The target is a TrkA C-terminal domain-containing protein from Alkalibacterium, possibly a single domain of it: MLQKKIHQIPKVFEGEVIEFEVSVEPDSDLDGMMARYLRLPYGSKLVKVRRHNNEFIPHQDTVFWSGDELFFTADSGFVSEVKKQLDKLN

The starting binder is a 123-residue nanobody: QVKLEESGGGSVQAGGSLRLSCAASGHIFSTYIMGWFRQVPGKEREGVARIKSKTGKTWYADSVRDRFTISQDNAKNTVYLQMNSLKLEDTAIYYCTLLRRTDSPDPRRGVVWGQGTQVTVSS

Backbone model:
Amino acid sequence: MLQKKIHQIPKVFEGEVIEFEVSVEPDSDLDGMMARYLRLPYGSKLVKVRRHNNEFIPHQDTVFWSGDELFFTADSGFVSEVKKQLDKLN
Amino acid sequence: QVKLEESGGGSVQAGGSLRLSCAASGHIFSTYIMGWFRQVPGKEREGVARIKSKTGKTWYADSVRDRFTISQDNAKNTVYLQMNSLKLEDTAIYYCTLLRRTDSPDPRRGVVWGQGTQVTVSS
Repeated sequence: MLQKKIHQIPKVFEGEVIEFEVSVEPDSDLDGMMARYLRLPYGSKLVKVRRHNNEFIPHQDTVFWSGDELFFTADSGFVSEVKKQLDKLN
Repeated sequence: QVKLEESGGGSVQAGGSLRLSCAASGHIFSTYIMGWFRQVPGKEREGVARIKSKTGKTWYADSVRDRFTISQDNAKNTVYLQMNSLKLEDTAIYYCTLLRRTDSPDPRRGVVWGQGTQVTVSS
């Protein structure tokens, strides 16, 4: 059975970009993780962090903590995979 | 303030072992993570290993996984890094770190750095 091929995953998708957020759960792998070690699929980005009503652009040395809201963008075709990978960390 | 006392560095031949220690003292009010970063001169610091004080959960950089082991003695607020099967590329200054929760977006406010200890691996 031949499903939709993604053999050229490195190819940039030109579809709609979707924004979504993830709340860092206590004692998850995201809780205490430095941003530089967050691995994201092609076409996805961490764009903003909200902490106690303050929003900022994360630096590579930013440490996430429980209660943080992490804001991502992803190509619409990959949103489900990106969320799935984040769920494994959270 | 929190202070970090590091020990255990030095020189060793490739394949050998070293054990680093880091003791934290001072006012520690929140959940914290202790561990090590390392830096080769002229390059940026990179994370090596971390342990969460409350749960004992650990993290390792891929380059040291299965060779380095981080552990803790909570009674002494001390962490240890056992470094086995050392390679030439492990040569660096190793900085004990303590990461703590902060409301500030400045990443430097959430990190306490030790003085650094040299680890030199020779062939």

The target site includes an acidic loop around Asp27, Asp29 and Asp31, a helix bearing Tyr37, strands carrying Arg51 and Phe56, and a loop from His59 to Ser66. Numbering is sequential along each chain, not by an antibody scheme. Every structure, gain, loss and tie here is a computational estimate, not a measurement.

What happens when the starting nanobody receives Asp103→Glu + Arg108→Tyr in CDR3? The variant outperforms it in silico and becomes the working design. The start has no reliable pose, whereas Tyr108 now packs against target His59 and Asp61, hydrogen-bonding to the latter. Glu103 grazes target Arg51, His52 and Asn54. Either edit could be responsible.

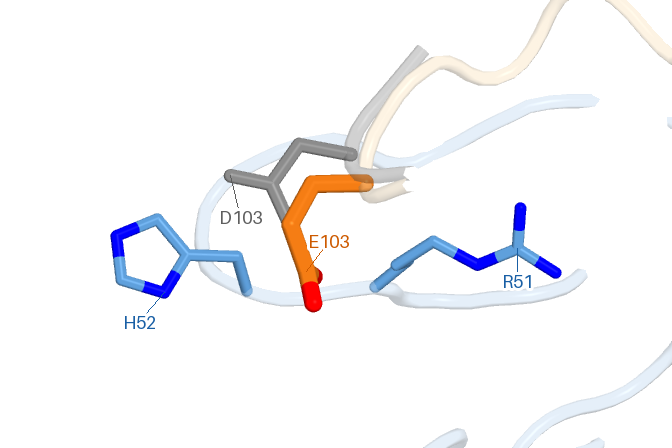
Asp103→Glu near target Arg51 and His52, with the old side chain gray, the new one orange and target residues blue. The close-ups each come from a single predicted structure, whose polar contacts are dashed; the text follows the consensus of the predictions, so the two can differ.

How does Ile33→Thr + Thr102→Gly, in CDR1 and CDR3, fare? It underperforms badly in silico. Ile33 packs on target Gly32 and Trp65, and Thr102 brushes target Arg51 and Trp65, but the variant has no dependable pose. Lost hydrophobic packing or a looser loop could explain this.

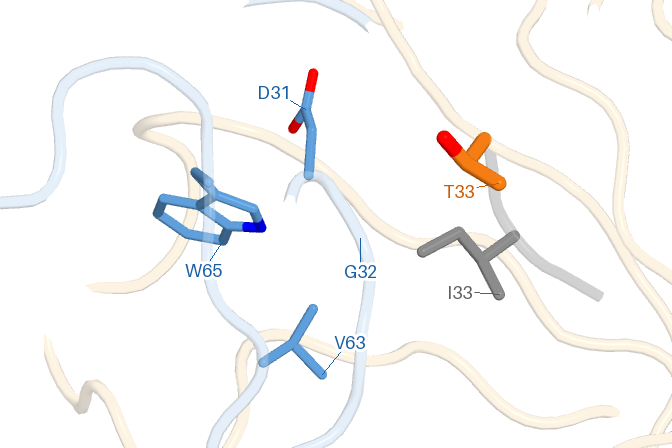
Ile33→Thr with target Asp31, Gly32, Val63 and Trp65.

What about Tyr108→Asp alone, in CDR3? This underperforms in silico. Tyrosine's contacts with target His59 and Asp61 vanish, and aspartate finds no steady partner, perhaps repelled by Asp61. The pose shifts: binder Phe37 and Arg50 find new contacts, while Ile33, Arg50 and Lys52 lose old ones.

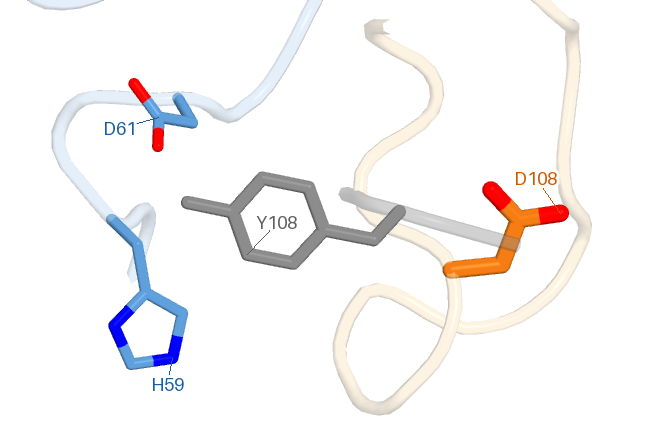
Tyr108→Asp beside target His59 and Asp61.

Where does Ile28→Thr + Leu99→His, in CDR1 and CDR3, lead? The pair outperforms the working design in silico and replaces it. Position 28 has no steady contact either way. His99 keeps leucine's packing on target Val63 but loses target Trp65, while the binder's framework Phe37 gains target Asp61. The CDR3 may sit differently, though neither edit is isolated.

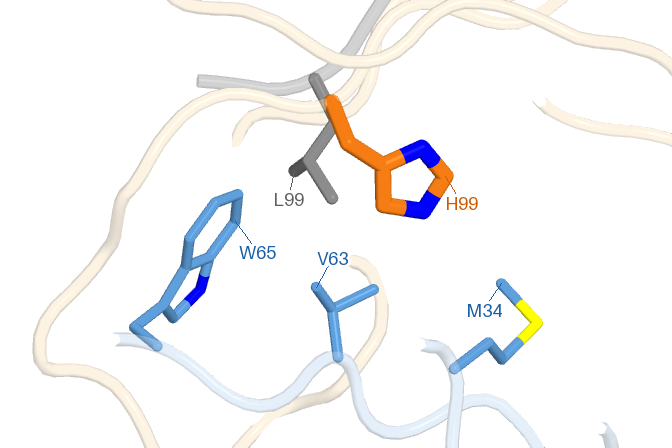
Leu99→His with target Met34, Val63 and Trp65.

What comes of Ser104→Ile + Tyr108→Leu, both in CDR3? In silico, it underperforms by a wide margin. Ser104's backbone hydrogen-bonds to target Arg51, as Tyr108 does to target Asp61, but with the two hydrophobic replacements no convincing pose emerges. The blame cannot be divided.

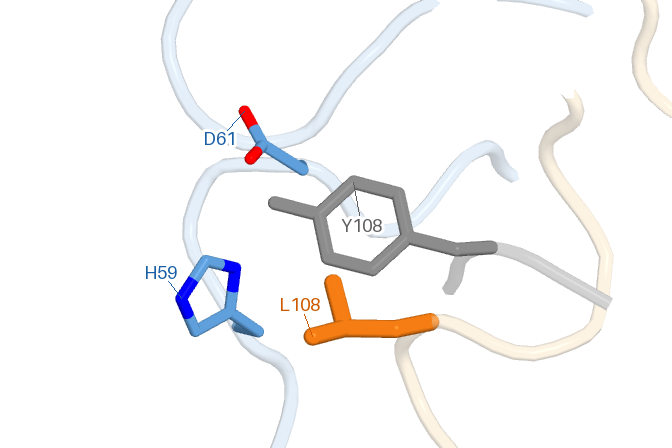
Tyr108→Leu beside target His59 and Asp61.

And Lys52→Ile + Ser104→Asp, in CDR2 and CDR3? This variant underperforms severely in silico. Lys52 forms salt bridges with target Asp27 and Asp31 and bonds to the Asp31 backbone, whereas isoleucine merely packs on target Gly32. Asp104 keeps the backbone bond to target Arg51. Binder Pro105 gains a contact, but Phe37 and His99 lose packing. Removing a positive charge beside an acidic loop is a plausible cost.

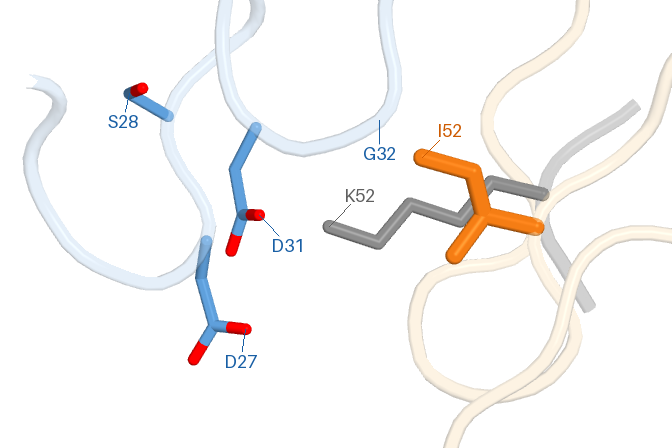
Lys52→Ile with target Asp27, Ser28, Asp31 and Gly32.

How does Lys52→Tyr + Pro105→Val, in the same loops, compare? It heavily underperforms the working design in silico. Tyrosine packs on target Asp31 but cannot supply lysine's salt bridges, while valine, like proline, rests on target Phe56. Binder Thr55 gains packing, and Phe37 and Trp59 lose some. Both lysine replacements suggest that charge matters here, although each comes with another edit.

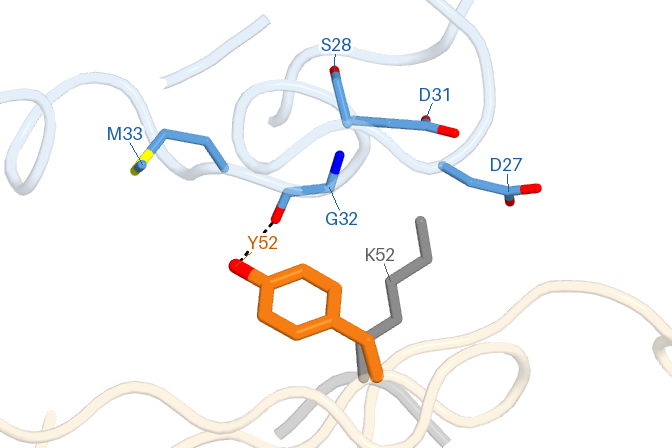
Lys52→Tyr with target Asp27, Ser28, Asp31, Gly32 and Met33.

What does Arg100→Asp + Thr102→Asp do in CDR3? It underperforms in silico. Position 100 only skims target Trp65 before and after, and position 102 trades light contact with target Arg51 and Trp65 for a backbone hydrogen bond to Arg51. These contacts do not explain the decline.

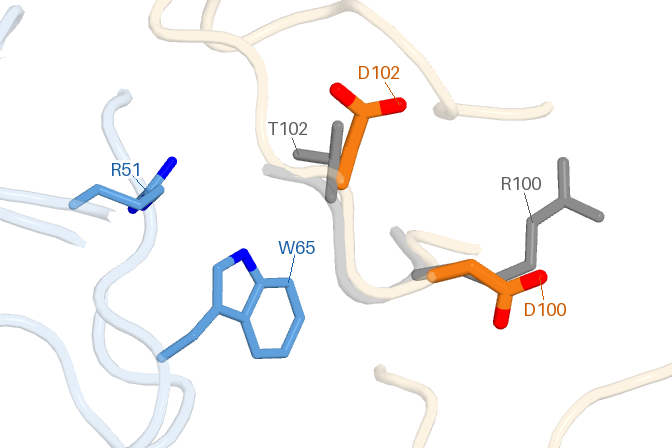
Arg100→Asp + Thr102→Asp near target Arg51 and Trp65.

What if the only edit is Thr102→Ala? The variant underperforms in silico. Alanine makes the same backbone bond to target Arg51 in place of threonine's glancing contacts. Since glycine, aspartate and alanine all appear in weaker variants, threonine's branched side chain may help shape CDR3.

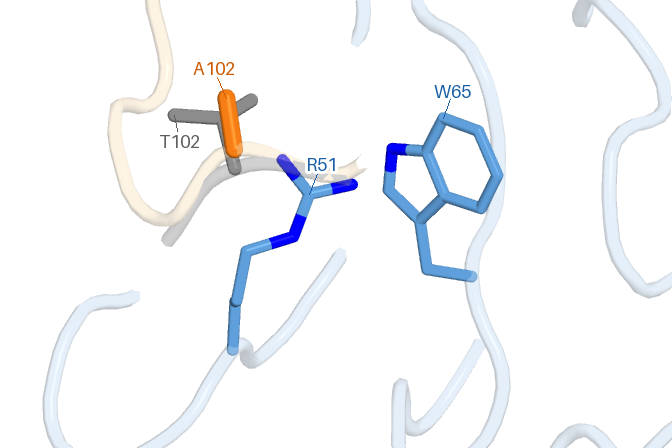
Thr102→Ala near target Arg51 and Trp65.

What follows from Ser104→Ala + Pro105→Tyr in CDR3? The pair underperforms sharply in silico. The backbone bond to target Arg51 and the packing on target Phe56 both survive, though binder Phe37 loses target Asp61. That hardly accounts for so large a drop, which may reflect altered loop geometry.

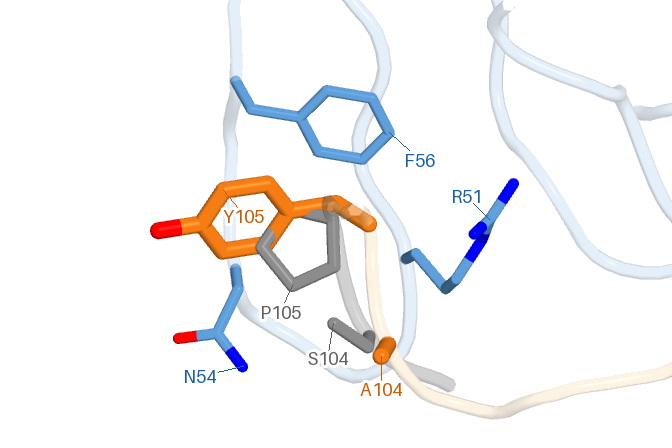
Ser104→Ala + Pro105→Tyr with target Arg51, Asn54 and Phe56.

Does Lys54→Arg in CDR2 change anything? It roughly matches the working design in silico and is not kept. Both side chains form a salt bridge with target Asp27, so either positive group seems to serve.

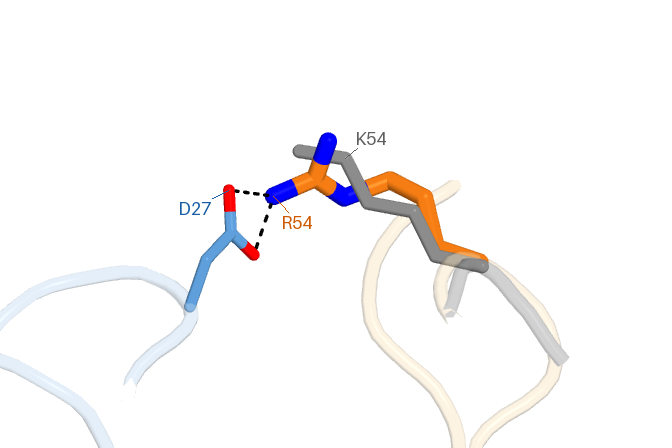
Lys54→Arg beside target Asp27.

What about Arg50→His, also in CDR2? It outperforms the working design by a wide margin in silico and takes its place. Histidine retains arginine's packing on target Met34 and Tyr37 and adds a hydrogen bond to Tyr37. The backbone of the binder's framework Ala49 now bonds to that tyrosine too. The compact polar ring probably lets the surfaces fit more closely.

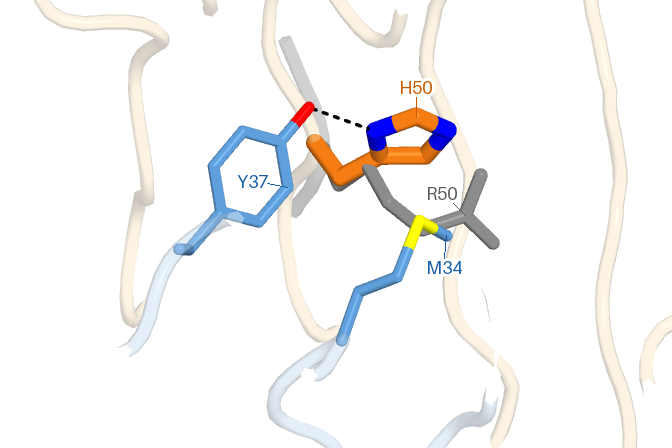
Arg50→His with target Met34 and Tyr37.

What happens with Tyr108→Arg, restoring the original CDR3 residue? The result is about level in silico, and tyrosine stays. Arginine makes no steady contact, giving up the hydrogen bond and packing with target Asp61. Those interactions thus appear dispensable in this design, and aspartate's earlier cost may have come from its charge.

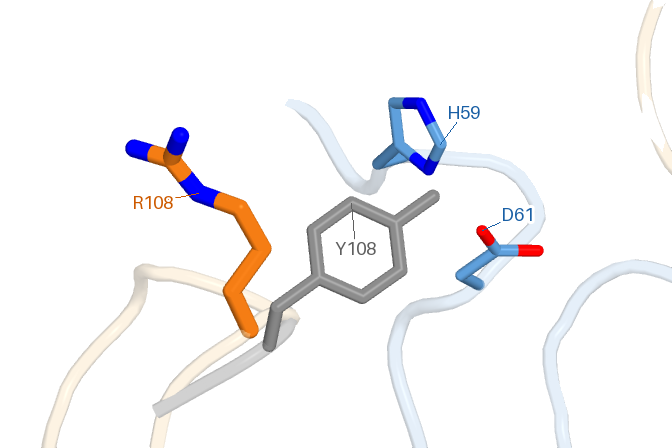
Tyr108→Arg beside target His59 and Asp61.

How does Trp59→Ile + Arg101→Phe, in CDR2 and CDR3, turn out? It greatly underperforms in silico. Isoleucine keeps target Met33 and Tyr37 but loses tryptophan's contact with Gly32. Phenylalanine keeps target Trp65 and adds Arg51, but cannot make arginine's hydrogen bonds to target Ser66. Binder Ile33 gains target Val63, while Ala49 loses its bond to Tyr37. The new packing seems poor compensation for the lost polar contacts.

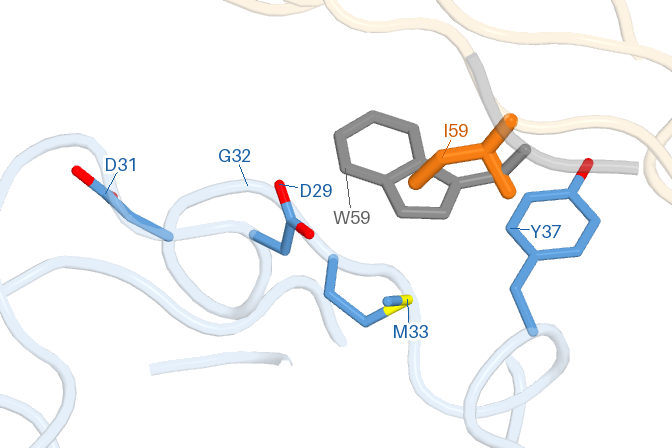
Trp59→Ile with target Asp29, Asp31, Gly32, Met33 and Tyr37.

And Arg100→Phe + Pro105→Met in CDR3? The variant holds about even in silico and is not adopted. Position 100 still only grazes target Trp65. Methionine keeps proline's packing on target Phe56 and adds Asn54, while binder Lys54 gains packing on target Asp27. Proline is therefore replaceable, at least in this pairing.

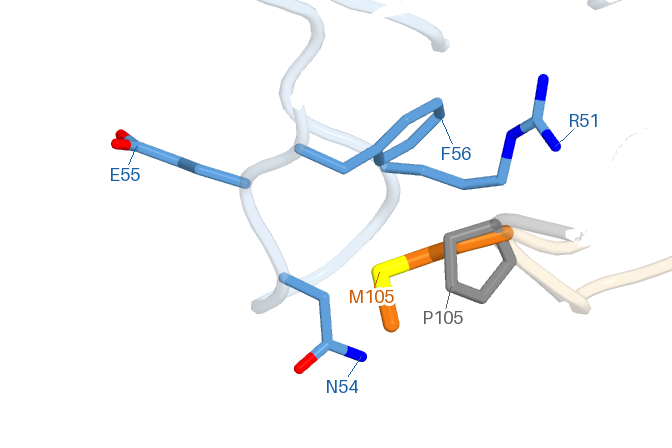
Pro105→Met with target Arg51, Asn54, Glu55 and Phe56.

What results from Pro107→Glu + Tyr108→Val in CDR3? In silico, it underperforms. Glutamate exchanges proline's packing on target His59 and Asp61 for a salt bridge with target Arg51 and packing on Thr62. Valine loses tyrosine's hold on Asp61, and binder Pro105 gains target Asn54. Since arginine is tolerated at 108, losing Pro107 may be the greater cost, but this pair cannot settle it.

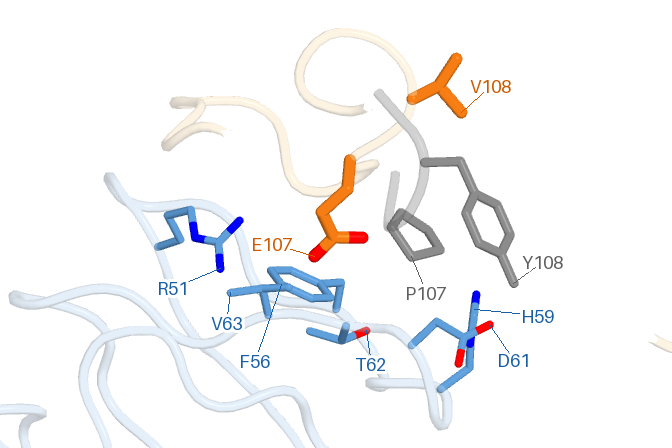
Pro107→Glu + Tyr108→Val with target Arg51, Phe56, His59, Asp61, Thr62 and Val63.

The best design carries Ile28→Thr + Arg50→His + Leu99→His + Asp103→Glu + Tyr at position 108 in place of Arg, and far outperforms the start in silico, with a confidently predicted interface: QVKLEESGGGSVQAGGSLRLSCAASGHTFSTYIMGWFRQVPGKEREGVAHIKSKTGKTWYADSVRDRFTISQDNAKNTVYLQMNSLKLEDTAIYYCTLHRRTESPDPYRGVVWGQGTQVTVSS

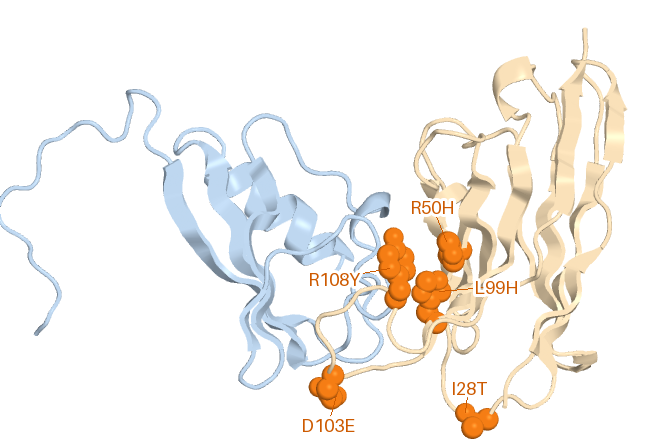
The final complex, with the target pale blue, the binder pale orange and side chains that differ from the start as orange spheres.

What, then, does this target want? The predictions favor positive side chains facing its acidic loop: binder Lys52 at Asp31, lysine or arginine at position 54 for Asp27, and Lys57 at Asp29. Most clearly, they favor histidine at binder position 50, hydrogen-bonding to target Tyr37. Around it, binder Ile33, Phe37 and Trp59 supply hydrophobic packing on the target's stretch from Gly32 to Tyr37.

In CDR3, the predictions favor keeping Thr102, along with His99 against target Val63, Arg101 bonding to target Ser66, Glu103 bonding to target His52, Ser104 at target Arg51, proline or perhaps methionine at 105 on target Phe56, and Pro107 against target His59 and Asp61. Apart from Thr102, these rest on modelled contacts or paired edits. Position 108 accepts tyrosine or arginine. The predictions argue against aspartate there, against uncharged replacements for Lys52, and against assuming that an added contact makes a better design.